Mutating a minibinder against an Activator of Hsp90 ATPase homologue 1/2-like protein

The target is the Activator of Hsp90 ATPase homologue 1/2-like C-terminal domain-containing protein from a Chloroflexota bacterium.

Target sequence: MKLKKGGLTNLVLHQPDDSTVVTRTIHIAARPETVFAFFIDPLKMRQWKGINATLDPHPQGQFQVALNEQDTIRGEYVEVVPYRRIVFTWGWDAPDSLVPPGSSTVEIDLVPDANGTFLRLCHRGLPTQARSAHEEGWDYYLPRLALAAGGGDTAAEPRTQQH

Starting binder sequence: LAERFPDSDEELDDYTATFYAQILFFRLKRSGNLSPEDLAEVEELERRIAAGERPRITQKEMKEFAREADEVVAAAAQ

Predicted complex (target, then binder):
């Protein structure tokens, strides 16, 4: 079976002017309702990201995740659309962090699939110096989210995040 | 998926376009119904996106891509 020429020929690629946004797309073998819970329920958050979480999932509600005994993410929810979209601000609760609390934003979008959920992550507002470390962090944690939400075991040791 | 896009000449932002393109590539490859030529083209586009390039595409064009992908996927189910 061949694609019609119109589809693929309409997908022209360009190099963006601003490369500070971190973005990732993954497929998770779980329904959007299941995946969504891992961003708003402290017990589910702890299965893939952090050792403790305080989550109040509505606009201006607290978003706080202790990754380990030393590194804490702090921000607030901006948008919570059940089963479709979660947006929260993000920064490190530490002196001299390149990314202080409130200075960056994480956007999660969920699209149902017959075999699970497609998840888009966009992390905006990171200074250039912090981009690589946050890419590495998401590359570590997103597979763990996929495993936890899909029913696997993700109880790995906490990872120290450079910020 | 085509139903998510209006019949409009407005361009999608880079990150929405990237997301839906990657969804459609995933579905096409999973179907097992791409010709070797089309598979090679999809994989080249995926490599360029992974390297930081972004699609520039309108709502209408993405809608048409989604419809075309649906046809390929539906043909594999027969």
């Amino acid at each position: 079976m061949k694609l019609k020429k119109g589809g693929l020929t309409n997908l022209v690629l360009h190099q963006p002017d601003d490369s500070t946004v971190v973005t990732r797309t993954i497929h998770i073998a779980a329904r959007p309702e299941t995946v969504f819970a891992f961003f708003i329920d402290p017990l589910k958050m702890r299965q893939w990201k952090g050792i403790n979480a305080t989550l109040d999932p509505h606009p201006q509600g607290q978003f706080q995740v202790a990754l380990n005994e030393q590194d804490t993410i702090r921000g607030e929810y901006v948008e919570v659309v059940p089963y479709r979209r979660i947006v929260f601000t993000w920064g490190w609760d530490a002196p001299d962090s390149l990314v202080p609390p409130g200075s960056s934003t994480v956007e999660i979008d969920l699209v149902p699939d017959a075999n699970g959920t497609f998840l888009r992550l966009c992390h905006r507002g990171l200074p250039t110096q912090a981009r690589s470390a946050h890419e590495e962090g998401w590359d570590y944690y997103l597979p763990r989210l996929a495993l936890a939400a899909g029913g696997g075991d993700t109880a790995a040791e906490p990872r120290t995040q450079q910020h | 998926l085509a139903e998510r896009f209006p019949d409009s000449d407005e361009e999608l932002d880079d990150y929405t376009a990237t997301f839906y393109a990657q969804i459609l590539f995933f579905r096409l490859k999973r179907s097992g119904n791409l010709s070797p030529e089309d598979l090679a083209e999809v994989e080249e586009l995926e490599r360029r996106i992974a390297a930081g390039e972004r699609p520039r595409i309108t709502q209408k064009e993405m809608k048409e891509f989604a419809r075309e992908a649906d046809e390929v996927v539906a043909a594999a189910a027969q």

All structures and binding effects described here are predicted by computation, and none has been measured in the laboratory.

The first variant is P55A, in the binder's short strand, where Pro55 rests against target Leu11 and Leu13. The calculation favors it, and it becomes the template for further mutations. Ala55 keeps only the Leu11 contact, but binder Phe25 now reaches target Leu8 and binder Ile57 reaches Leu11. Removing the rigid proline ring may let the neighboring residues settle closer to these leucines.

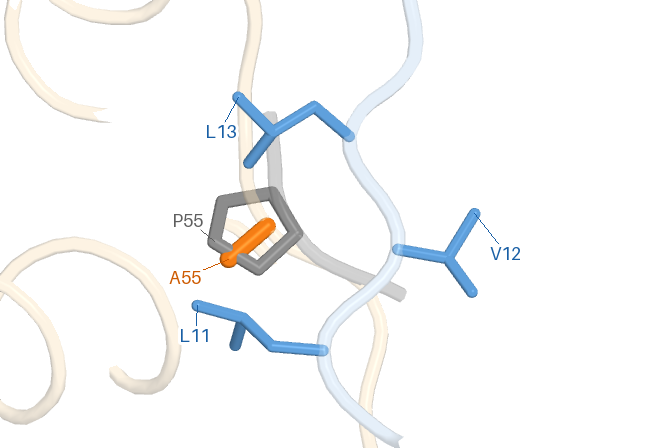
P55A beside target Leu11, Val12 and Leu13, with the old side chain in gray, the new one in orange and target residues in blue. These views use one predicted model apiece and draw its polar contacts as dashes; only those that persist from model to model count as bonds in the text.

Next is F19E+D38P. Phe19, in binder helix 1, lies against target Thr25, Val111, Phe118, Leu119 and Arg120, while Asp38, in helix 2, contacts target Lys2 and Leu3 and hydrogen-bonds to the Leu3 backbone. Predicted affinity is lower, so the template stays. Glu19 forms a salt bridge with Arg120 and touches Thr23 but leaves the hydrophobic patch, and Pro38 loses the hydrogen bond. Binder Gln22 also lets go of target Thr25. The new charge pairing apparently cannot repay these losses.

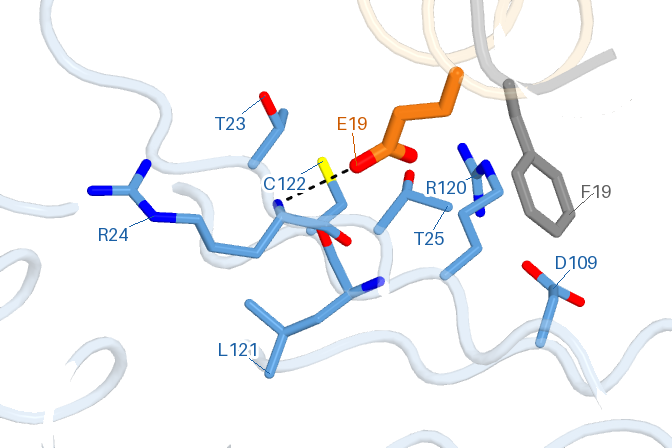
F19E with target Thr23, Thr25, Asp109 and Arg120.

E64L changes a glutamate in binder helix 3 that only grazes target Lys5. Predicted affinity is essentially unchanged, and the mutation is not kept. Leu64 does lean on Lys5, and binder Phe65 gains target Leu11, but binder Asp38 loses target Lys2. The exchanges may simply cancel.

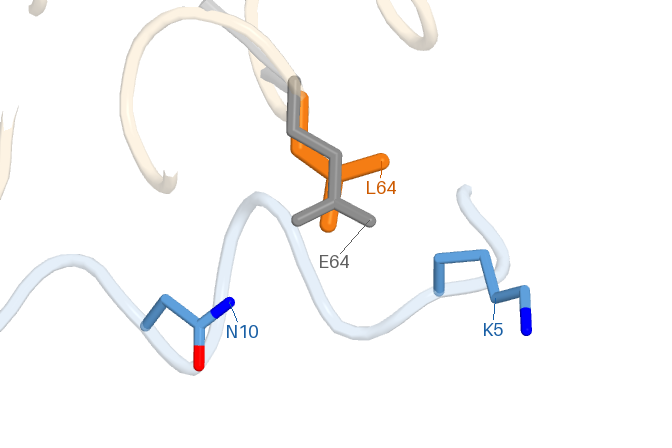
E64L with target Lys5 and Asn10.

In R56E+E71D, binder Arg56 starts out paired through its backbone with target Val12, its side chain against His14, and binder Glu71 brushes target Met1. The result is a predicted loss, and both mutations are dropped. Glu56 keeps the backbone pairing but leaves His14, Asp71 remains marginal, and binder Phe25 loses target Leu8. The charge reversal at 56 is the more drastic change and the likelier cause, though it is not tested alone.

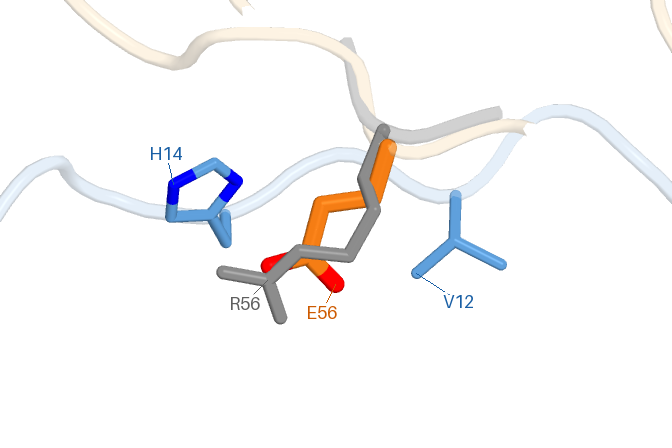
R56E with target Val12 and His14.

E53R+E61K makes two binder glutamates basic. Glu53, in the loop before the strand, touches target Leu13 and His14, and Glu61, in helix 3, touches target Asn10. This variant is disfavored by the calculation and set aside. Both new residues keep those partners and Arg53 adds Gln15, while binder Gln22 loses some contact with target Thr25. The contacts explain little; added positive charge may be unwelcome near the target's lysine-rich N-terminal segment.

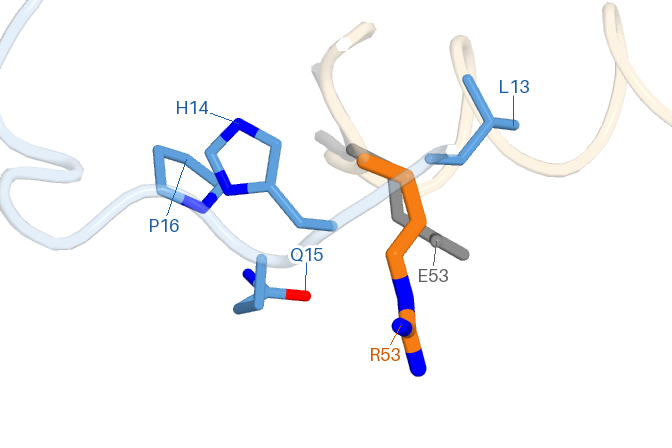
E53R with target Leu13, His14, Gln15 and Pro16.

S35Y+A55F introduces two aromatic rings. Binder Ser35 is a loop residue whose backbone hydrogen-bonds to that of target Met1, and Ala55 contacts target Leu11. The predicted loss is large, and the template is retained. The complex can no longer be modelled reliably, so there are no new contacts to interpret. Either ring could crowd a place where the two backbones run close together.

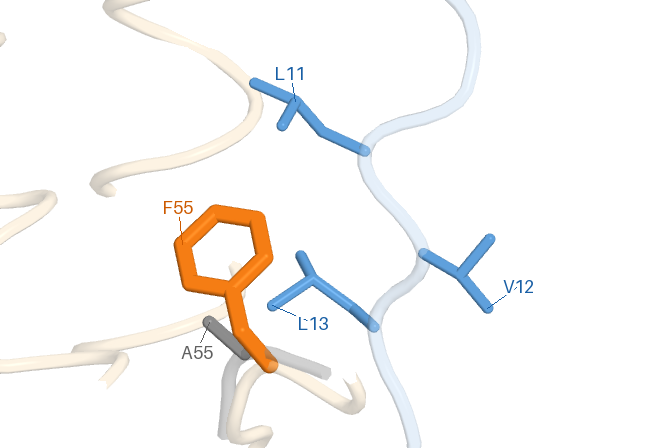
A55F with target Leu11, Val12 and Leu13.

L1M+T16D alters the binder's first residue, which is only just in reach of target Val111, and Thr16 in helix 1, which hydrogen-bonds to target Arg120. The pair is computed to be favorable and joins P55A in the template. Asp16 turns the hydrogen bond into a salt bridge, while binder Met1 finds no lasting partner and binder Tyr20 loses Val111. The salt bridge is the plausible source of the gain, although it is not isolated. Unlike Glu19, Asp16 engages Arg120 with the Phe19 ring still in place.

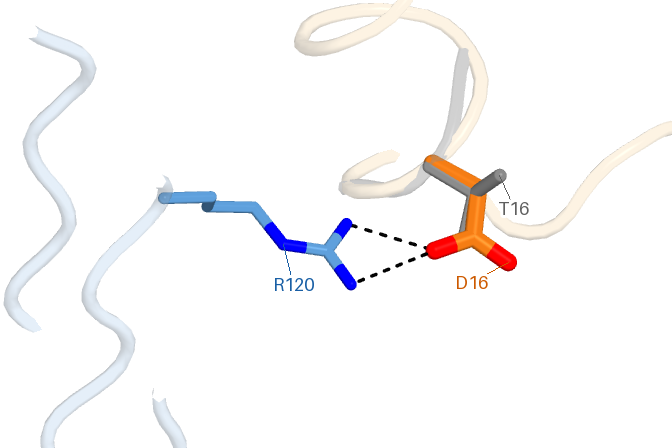
T16D with target Arg120.

E53M returns to the binder glutamate beside target Leu13 and His14. The calculation is indifferent, and Glu53 stays. Methionine touches the same residues, which suggests that the position supplies side-chain contact and does not need a negative charge.

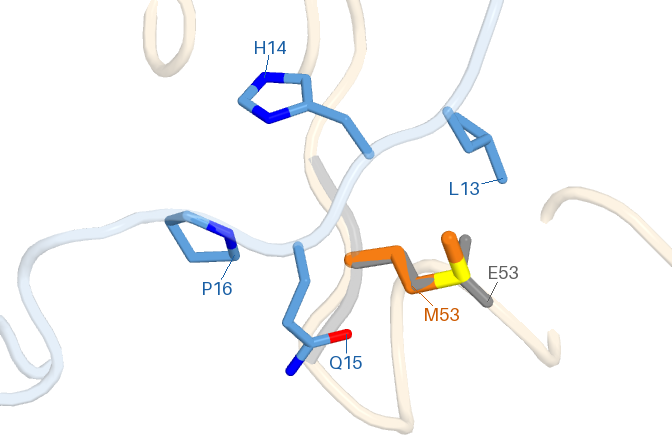
E53M with target Leu13, His14, Gln15 and Pro16.

The next variant is R54S+I57W. Arg54, in the binder strand, pairs with the backbone of target His14 and lies against Pro16; Ile57, just past the strand, contacts target Asn10 and Leu11. Predicted affinity falls, and neither mutation is carried forward. Ser54 keeps the pairing but trades Pro16 for contact with His14, and Trp57 touches only Leu11. Binder Arg56 also loses its hydrogen bond to His14. Shorter reach at 54 or excess bulk at 57 could be responsible.

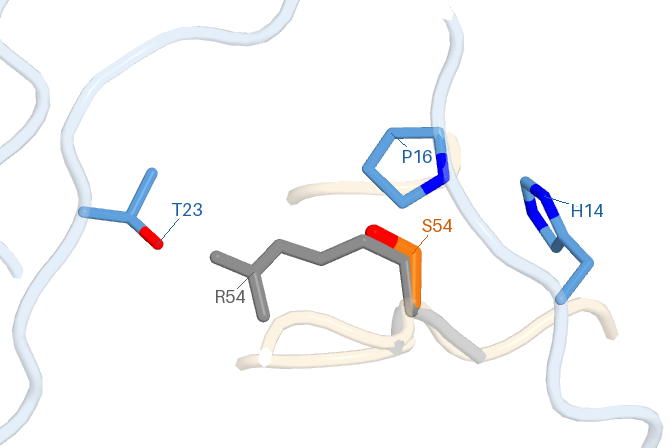
R54S with target His14, Pro16 and Thr23.

Y15Q+E61M replaces Tyr15 of binder helix 1, which covers target Val21 and Thr23 and makes a backbone hydrogen bond to Arg120, along with Glu61 next to target Asn10. There is no clear predicted change, so the template stands. Gln15 gives up Val21, hydrogen-bonds to Thr23, touches Cys122 and keeps the bond to Arg120. Met61 still meets Asn10. Neither the ring at 15 nor the acid at 61 appears essential.

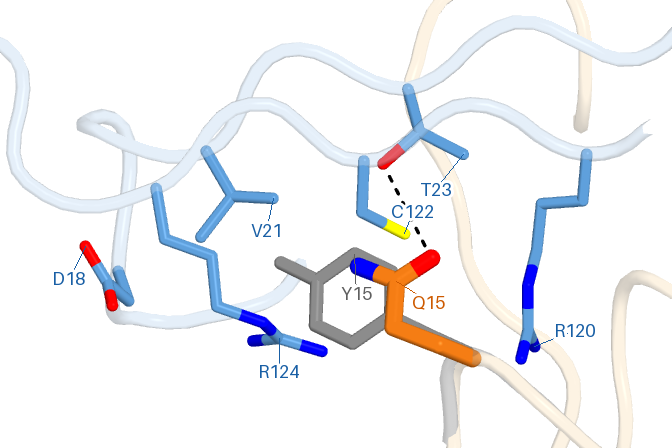
Y15Q with target Val21, Thr23, Arg120 and Cys122.

I23V+R54N shortens Ile23 of binder helix 1, which sits against target Val111 and Phe118, and Arg54, which reaches target Pro16. The combination is computed to be unfavorable and is discarded. Val23 retains only Phe118, and Asn54, like serine, keeps the His14 backbone pairing but misses Pro16. Each gives up a nonpolar contact, so both may contribute.

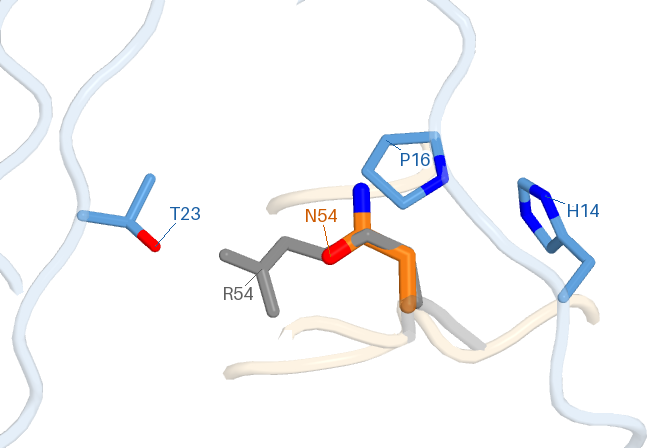
R54N with target His14, Pro16 and Thr23.

S35T+R56K is a conservative pair. Binder Ser35 bonds to the backbone of target Met1, and Arg56 pairs with target Val12 while contacting and hydrogen-bonding to His14. Predicted affinity stays level, and the template is unchanged. Thr35 exchanges the Met1 bond for contact with target Lys2, and Lys56 keeps only the Val12 pairing. Since lysine and glutamate both leave His14, the earlier loss with R56E may owe more to charge, or to the accompanying E71D, than to that contact.

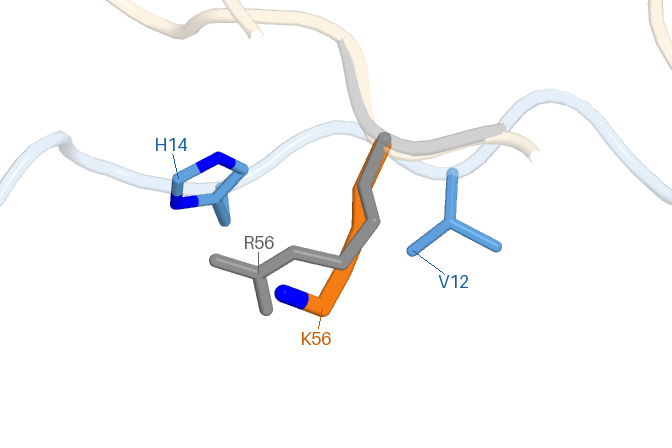
R56K with target Val12 and His14.

Y15V+L45K removes the binder tyrosine over target Val21 and Thr23 and changes Leu45, in helix 2, which contacts target Leu13. This gives a predicted gain, and both mutations enter the template. Val15 leaves Val21 and Thr23 but keeps its backbone bond to target Arg120 and now rests against that residue. Lys45 preserves the Leu13 contact and adds hydrogen bonds to the backbone of target Leu8 and Leu11. Lysine plausibly suits this site because its carbon chain can stand in for leucine while its amine caps carbonyls at the end of the target's short helix. The two mutations' shares are not separated.

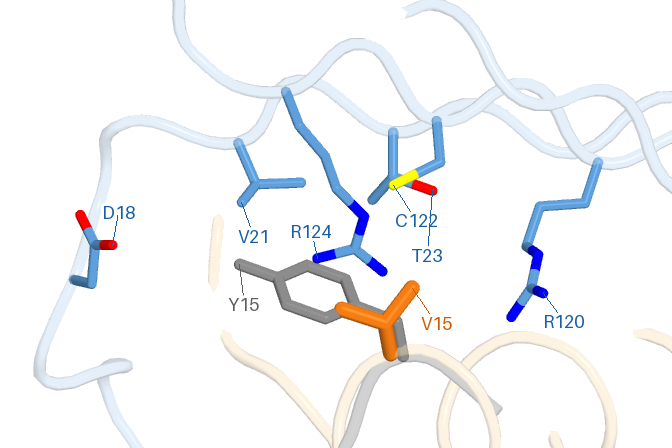
Y15V with target Val21, Thr23, Arg120 and Cys122.

F25L+R54S changes Phe25 of binder helix 1, which spans target Leu8 and Leu11, together with Arg54 beside target His14 and Pro16. The calculation disfavors the variant, and it is not adopted. Leu25 reaches only Leu11, Ser54 again misses Pro16, and binder Ala55 loses Leu11. Every variant that shortens Arg54 has shown a predicted loss, which points to a role for its long side chain, but each also carries another mutation that sheds a contact.

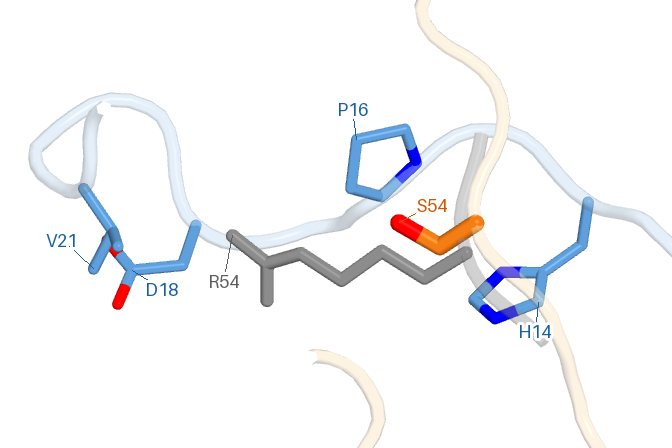
R54S with target His14, Pro16, Asp18 and Val21.

F19L+I49V makes two hydrophobic binder residues smaller. Phe19 occupies the patch formed by target Thr25, Val111, Phe118, Leu119 and Arg120, and Ile49, in helix 2, touches target Leu13. Predicted affinity is much lower, and the template keeps both original residues. Val49 still touches Leu13, whereas Leu19 holds on to Arg120 alone. Position 19 is therefore the main suspect. Taken with F19E, this suggests that the patch needs the reach and flat face of a ring, and that hydrophobicity alone is not enough.

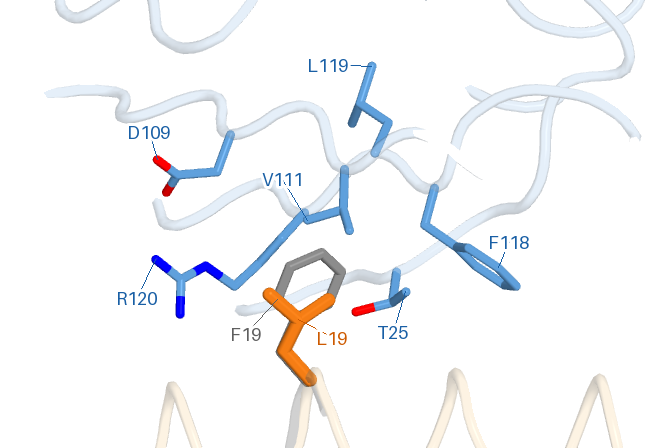
F19L with target Thr25, Val111, Phe118, Leu119 and Arg120.

V15E replaces the binder valine that touches target Arg120 and bonds to it through the backbone. The computed effect is neutral, and Val15 stays. Glu15 keeps that bond, hydrogen-bonds to target Thr23 and touches Cys122, much as glutamine did. The tolerance of this position hints that Lys45 supplied most of the predicted gain in Y15V+L45K.

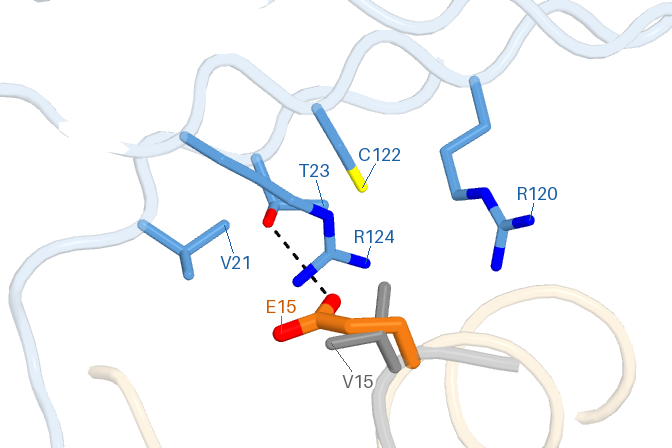
V15E with target Val21, Thr23, Arg120 and Cys122.

The best design overall carries L1M+Y15V+T16D+L45K+P55A. Its predicted affinity is much higher than that of the starting binder, and its interface is modelled with confidence.

Final binder sequence: MAERFPDSDEELDDVDATFYAQILFFRLKRSGNLSPEDLAEVEEKERRIAAGERARITQKEMKEFAREADEVVAAAAQ

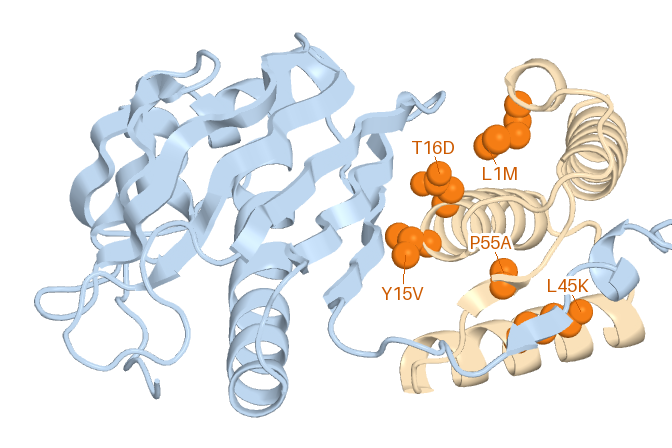
The final complex, with the target in pale blue, the binder in pale orange and side chains that differ from the start as orange spheres.

On the target's sheet, the predictions favor an aromatic ring at binder position 19, with Ile23 beside it covering target Val111 and Phe118. An acid at binder position 16 suits target Arg120. Binder Phe26 on target His27 and Phe118, and the salt bridges from binder Arg27 and Arg30 to target Asp113, complete this face but are untested.

Along the target's N-terminal segment, the predictions favor a binder strand paired with the backbone of Val12 and His14. That strand does best with a long side chain at 54 to reach target Pro16, a small one at 55 and a basic one at 56. Target Leu8, Leu11 and Leu13 are well served by binder Phe25, Ile57 and Lys45, the lysine also bonding to the target backbone. Most of these preferences are inferred from paired mutations, and only Ala55 shows a predicted gain on its own.

Binder positions 15, 53, 61 and 64 accept quite different side chains with little predicted effect. The calculations argue against making 53 and 61 basic together, reversing the charge at 56, and trimming the side chains at 23, 25 or 54. The largest predicted losses come with rings at both 35 and 55, and with a variant that puts leucine in place of Phe19.